# Shaping a helical minibinder against a Leptospira DUF3293 protein

The target, a DUF3293 domain-containing protein from Leptospira ognonensis: MADIKSYYLATNYKVAVFTLPIRIGQIHPELEALLLSYGHTQWCYLTSWNPRSQWQELETNQSRNKELLSMIEETPSYKVFPGVGESPDGDWSEESFLILGMDEKAGYRLAVKFEQNAFVCGEKGSVAKLVMTELS

The starting design, a minibinder of 92 residues: GLERIARKIERLAGKMTPEEAKETRMALDAQNKAISLVENGGSLRDIAFYIIPTAVVLRVSHLELGTKYKKELEDILKDAEKALKKVRRLQQ

Co-folded model of the target and the binder:
């Protein structure tokens, strides 16, 4: 339990349009540029893969992300980019979304709905932060 | 430099539908801000700040449009990334 946070902190949160991953505790210049360009101040990085950190078949994970994306798209002001969260040792990768315009509360509700132990979010001008969820 | 990149972006946007051109015009806006800073004696740090959006927003356009406009987008992206590299070297 104590080490699961360490894995999230060490993760490379990649985005298809970026040259460098998002890293918790850092400001990402290309992310800042996107926020400025699209007129957003808040963002989230979410997946629905592997609920409760339990491995799932690829097709199940892809189906879950289609549902997550459908829910994200219910808010037309959000701008969504494909991403991949990767462990530094290559053991795990999870297809993910960077969502511009989504605040932490909205990200939290989606993370809990899809039974995710954590997600990443931030605000323009601030470092990326890890949010641990409380799943029942 | 920067003005040639802006002219390439503008020509490309003119070939696109309005929906296709959204990100390309956002990149043009960022590039024009960088040009204005150069003309008004702005700092290299501030100039670089507006060149970064040019590159990243054009990568969005490249990704979303697939092979459509691929050659033109790649040409402009190469120039934009070179310009950013030059500005960063001058900041040393």

The site on the target combines a helical stretch (Pro29 to Tyr38), a loop (Val17 to Thr19) and strand residues Lys79, Phe81 and Pro82. The binder lays its third helix across this surface, while its second helix meets the target around Ser37 and Tyr38. All structures and effects described here come from prediction, and real binding may differ.

Each candidate carries one substitution in the binder and is compared with the running best, initially the starting design.

## Around the target's Tyr38 and Leu36

Glu23→Asp is predicted to be very harmful. In the binder's second helix, Glu23 lies against the target's Tyr38, hydrogen-bonds to it and forms a salt bridge with the target's Lys79. Aspartate keeps the charge but holds it closer to the backbone, and the model can no longer place the binder reliably. With no trustworthy new contacts to inspect, the cause remains open.

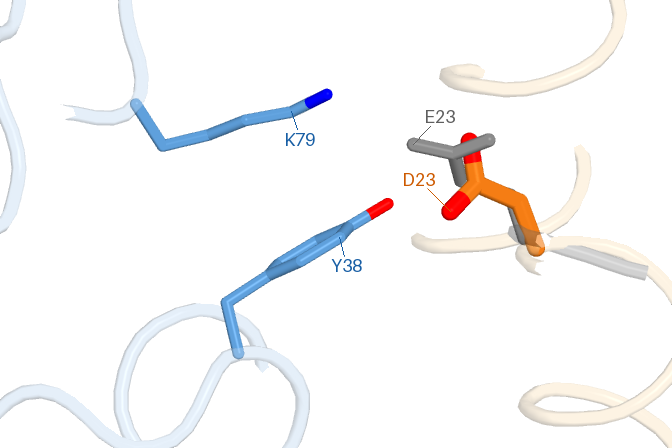
Glu23→Asp near the target's Tyr38 and Lys79, with the old side chain gray, the new one orange and target residues blue. Only one of the repeated predictions is pictured each time, with dashes for its possible hydrogen bonds; the text counts only contacts that most of the models share.

Tyr50→Trp is predicted to be harmless, though no gain. Tyr50, in the third helix, only grazes the target's Leu36, whereas the larger indole rests against it. An added contact does not necessarily make a better design, and the running best keeps tyrosine.

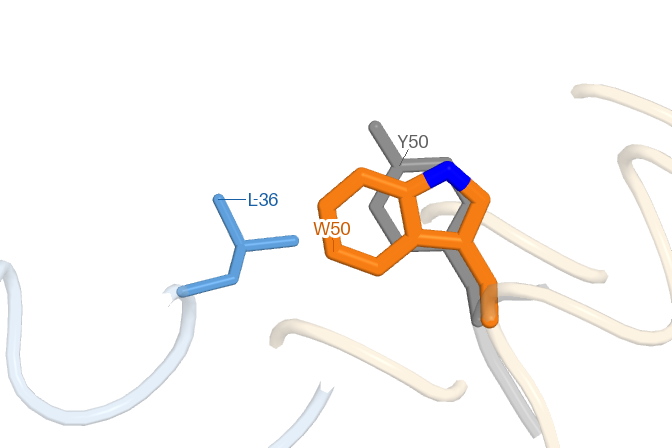
Tyr50→Trp beside the target's Leu36.

With Glu23→Met, the modelled interface deteriorates sharply. Methionine has roughly the reach of glutamate, but lacks the carboxylate that engages the target's Tyr38 and Lys79. No dependable arrangement of the complex emerges, so similar length is evidently not enough here. Glu23 stays.

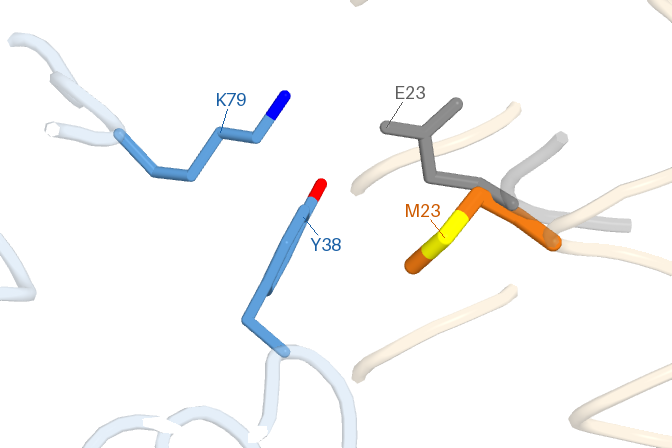
Glu23→Met with the target's Tyr38 and Lys79.

## The binder's first helix

Arg11→Lys leaves the modelled interface essentially unchanged. Neither side chain makes lasting contact with the target, and both are positively charged, which probably explains the indifference. The substitution is not carried forward.

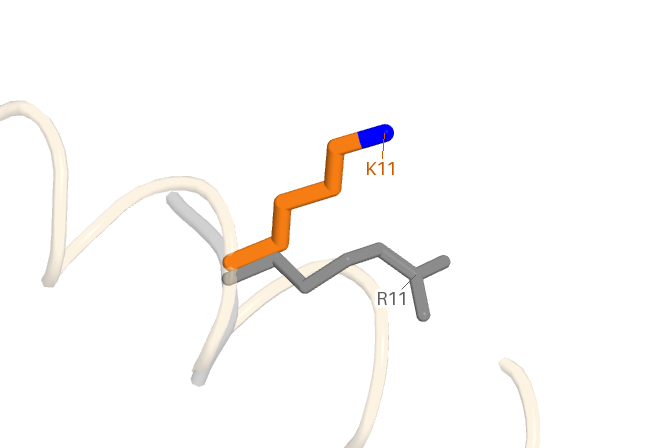
Arg11→Lys, with no target residue near enough to draw.

## Along the target's helix

Phe49→Tyr is predicted to be helpful, and this candidate becomes the running best. Position 49, in the binder's third helix, leans on the target's Leu36 both before and after. An aromatic ring suits that nonpolar partner, but the added hydroxyl finds no identified hydrogen bond with the target, so the contacts do not explain the gain.

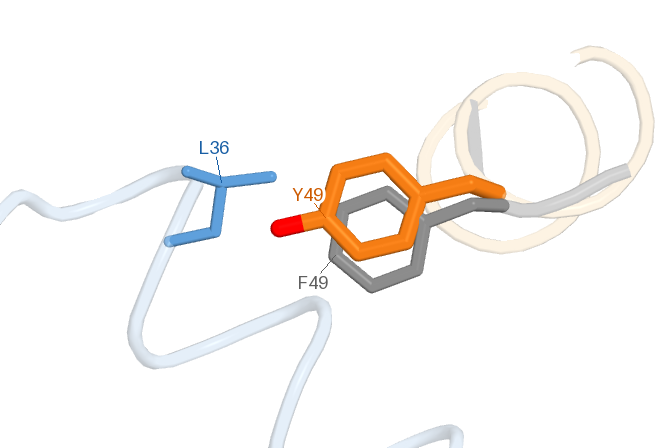
Phe49→Tyr next to the target's Leu36.

Glu23→Trp makes the modelled interface deteriorate severely. A bulky, rigid ring system replaces the flexible acid that meets the target's Tyr38 and Lys79, and the binder's placement becomes uncertain. Crowding is a plausible contributor, although it cannot account for the earlier result with the smaller aspartate. The running best is unchanged.

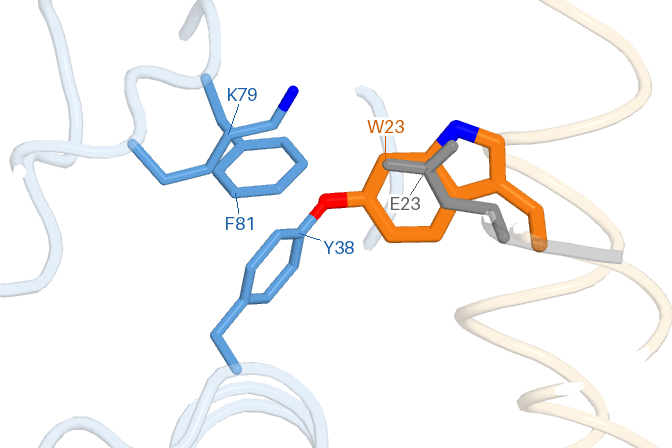
Glu23→Trp among the target's Tyr38, Lys79 and Phe81.

With Pro53→Met, the modelled interface improves greatly. Proline at this point in the third helix touches only the target's Ala33, while methionine reaches both Ala33 and Leu36. Nearby residues gain too: the binder's Tyr49 now meets the target's Ala33, and the binder's Val56 meets the target's Val17.

Two effects may combine here. A flexible, nonpolar side chain can cover the surface beside a small alanine. Proline also lacks the backbone NH needed for helical hydrogen bonding, so replacing it may let the helix sit more closely along the target. Met53 joins Tyr49 in the running best.

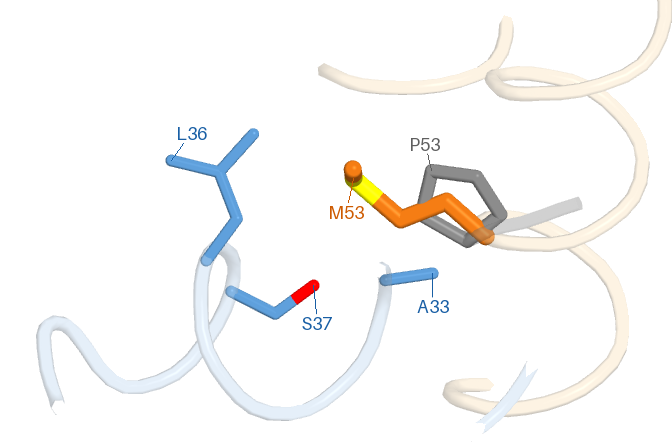
Pro53→Met facing the target's Ala33, Leu36 and Ser37.

## The binder's second helix, away from the site

Lys33→Glu is predicted to be harmless and no more. This binder position has no persistent partner on the target with either side chain, which is presumably why even a reversal of charge makes little difference. Lysine is retained.

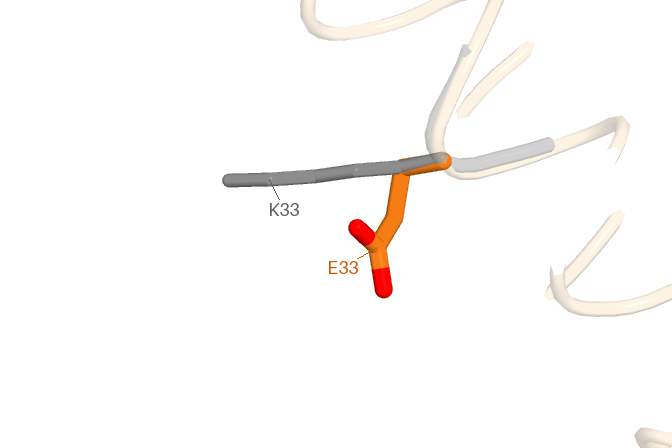
Lys33→Glu in the binder, with no target residue within drawing range.

## Across the target's strand and loop

Glu64→Arg is predicted to be strongly harmful. Glu64, in the third helix, forms a salt bridge with the target's Lys79. Arginine removes that pairing and would bring a positive charge up to another, a likely reason why the model finds no convincing docking. The running best keeps the acid.

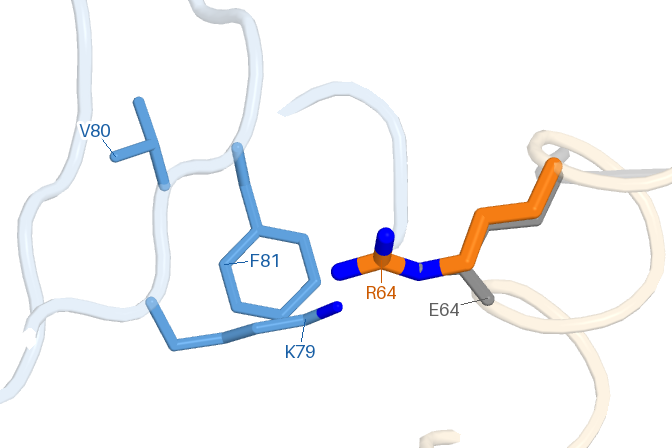
Glu64→Arg, overlaid on the earlier design's pose, near the target's Lys79, Val80 and Phe81.

Under Arg59→Ile, the modelled interface deteriorates drastically. From the third helix, Arg59 lies against the target's Val17, hydrogen-bonds to that residue's backbone and pairs with the target's Glu30. Isoleucine could offer nonpolar contact but neither polar interaction. The complex loses its well-defined arrangement, suggesting that arginine's reach and charged tip matter, and Arg59 stays.

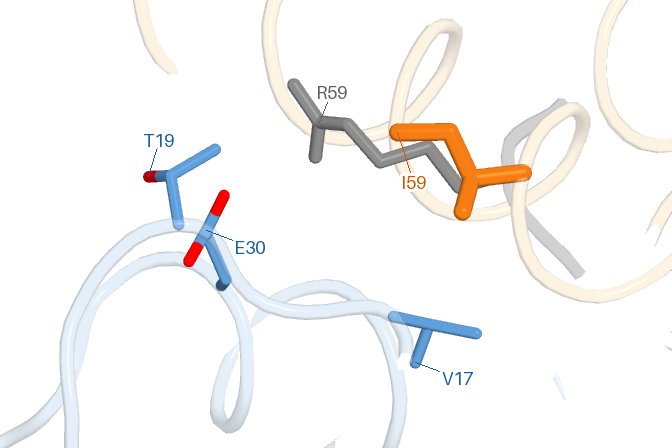
Arg59→Ile, placed on the earlier design's pose, with the target's Val17, Thr19 and Glu30.

Val60→Leu is also predicted to be very harmful. One turn along from Val56, the binder's Val60 nestles against the target's Val17 and Phe81. Leucine is likewise hydrophobic, yet it is longer and branches farther from the backbone, and the binder is no longer reliably positioned. The likely lesson is that this space selects for shape as well as chemistry. Valine remains.

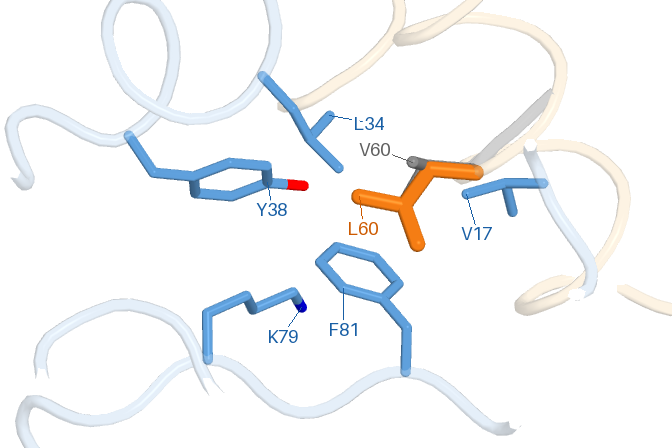
Val60→Leu, superimposed on the earlier design's pose, amid the target's Val17, Leu34, Tyr38, Lys79 and Phe81.

Leu63→Phe leaves the modelled interface about as good as before. Leu63, farther along the third helix, touches the target's Val17 and Pro82. Phenylalanine keeps those partners and adds the target's Ala16, but the binder's Val56 loses touch with Val17. There appears to be room for a larger nonpolar group, with gain and loss perhaps cancelling. Leucine is kept.

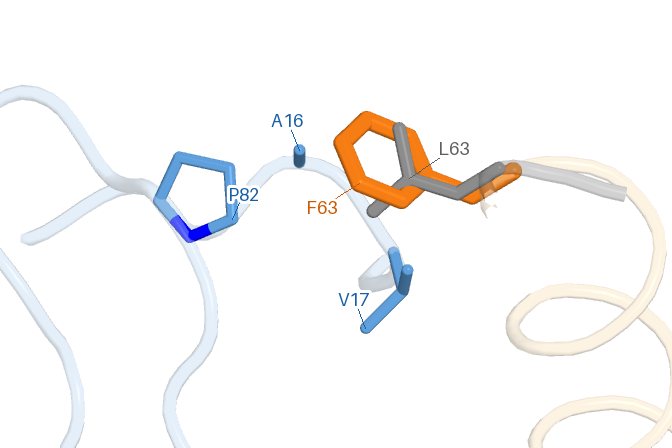
Leu63→Phe against the target's Ala16, Val17 and Pro82.

## Beside the target's Tyr38 and Lys79

Glu23→Ser is predicted to be harmless, with no advantage over the running best. Serine only brushes the target's Tyr38, giving up the hydrogen bond to it and the salt bridge to Lys79. The binder's Val56 also slips out of contact with the target's Glu30.

Glutamate's polar interactions are therefore dispensable in this design, and their loss alone is a poor explanation for the earlier results at position 23. Perhaps a small, neutral side chain simply stays out of the way, although the presence of Met53 may also matter. Glu23 is retained.

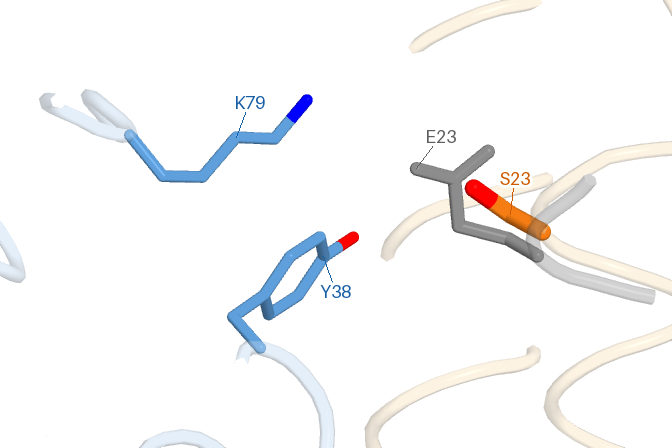
Glu23→Ser beside the target's Tyr38 and Lys79.

## The nonpolar surface around the target's Val17

With Leu63→Glu, the modelled interface deteriorates. Leucine covers the target's Val17 and Pro82, whereas glutamate keeps only Val17 and gains no salt bridge. Taken with the tolerance for phenylalanine, this suggests that the position prefers a nonpolar side chain able to span the patch. Leu63 stays in place.

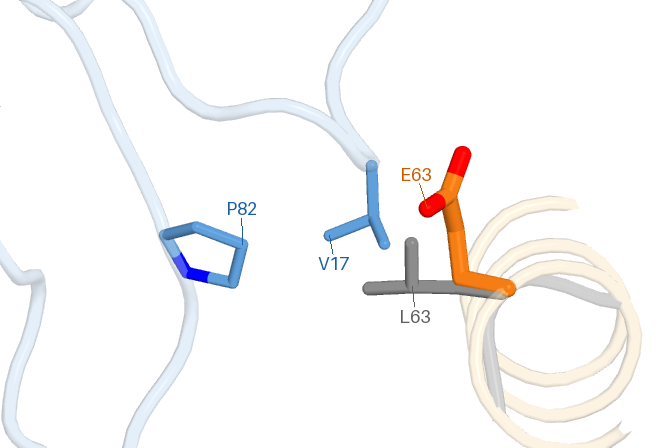
Leu63→Glu near the target's Val17 and Pro82.

Val56→Glu is predicted to be severely harmful. In the running best, Val56 sits at the heart of the interface, surrounded by the target's Val17, Phe18, Glu30 and Leu34. Glutamate would push a negative charge into a largely hydrophobic pocket, next to another acid. That mismatch probably explains why no credible complex is obtained, and valine is kept.

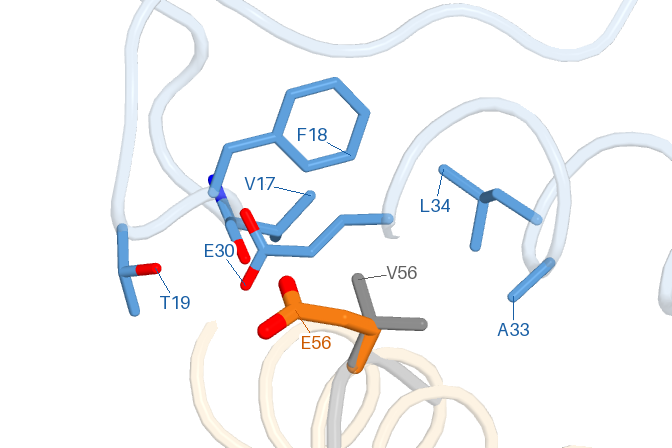
Val56→Glu, set on the earlier design's pose, among the target's Val17, Phe18, Thr19, Glu30, Ala33 and Leu34.

## From the target's Tyr38 to Glu32

Glu23→Tyr causes the modelled interface to deteriorate steeply. Tyrosine can hydrogen-bond, but putting its ring in place of the acid beside the target's Tyr38 and Lys79 leaves the docking unresolved. Because this candidate also contains Met53, that residue does not make position 23 generally permissive. One reading is that the space accepts a well-matched glutamate or a small neutral residue, but neither other bulky groups nor a misplaced charge. Glu23 remains.

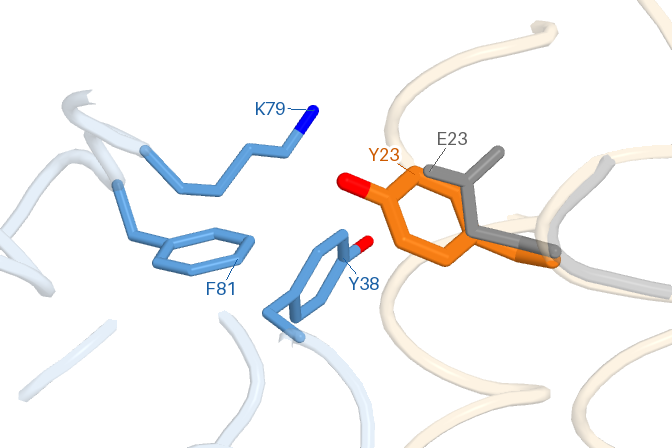
Glu23→Tyr with the target's Tyr38, Lys79 and Phe81.

Tyr49→Phe is predicted to be helpful, and it enters the running best. Both rings lie against the target's Glu32, Ala33 and Leu36, so the contacts again do not explain the difference. This substitution reverses an earlier gain: tyrosine is preferred alongside Pro53, and phenylalanine alongside Met53. The neighbor one helical turn away may alter how the ring sits, which makes an early choice worth retesting once its surroundings change.

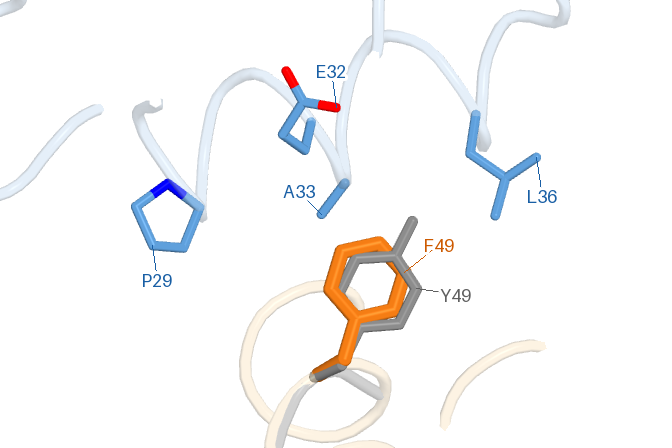
Tyr49→Phe by the target's Pro29, Glu32, Ala33 and Leu36.

## The whole complex

The best design overall is: GLERIARKIERLAGKMTPEEAKETRMALDAQNKAISLVENGGSLRDIAFYIIMTAVVLRVSHLELGTKYKKELEDILKDAEKALKKVRRLQQ

It differs from the starting design only by Pro53→Met, since position 49 has returned to phenylalanine. Its modelled interface is much better than the starting one and is predicted with confidence.

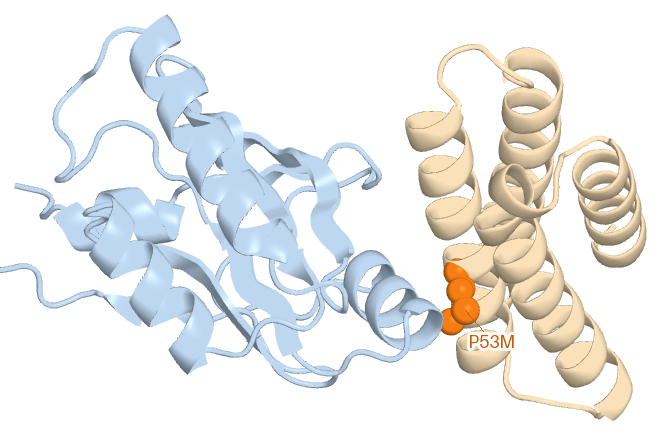
The final complex, with the target pale blue, the binder pale orange and the altered side chain, Met53, as orange spheres.

## What this target wants from a binder

The predictions favor a proline-free helix that presents a nonpolar face to the site. The binder's Met53 covers the target's Ala33 and Leu36, with an aromatic ring at position 49 beside it, preferably phenylalanine in that setting. Compact valines suit binder positions 56 and 60, against the target's Val17, Phe18, Leu34 and Phe81. Position 63 takes leucine or phenylalanine over the target's Val17 and Pro82. The binder's Ile52 meets the target's Pro29 and Glu30, and its Met26 meets Ser37 and Tyr38, though neither is tested by substitution.

Around this core, the predictions favor complementary charges: the binder's Arg59 for the target's Glu30 and Val17 backbone, and the binder's Glu64 for the target's Lys79. Binder position 23 accepts glutamate or serine, while the changes tried at positions 11, 33 and 50 matter little.

They disfavor an acid at binder position 56 or 63, the extra length of leucine at 60, a short hydrophobe such as isoleucine at 59, a positive charge at 64, and aspartate, methionine or a large aromatic ring at 23.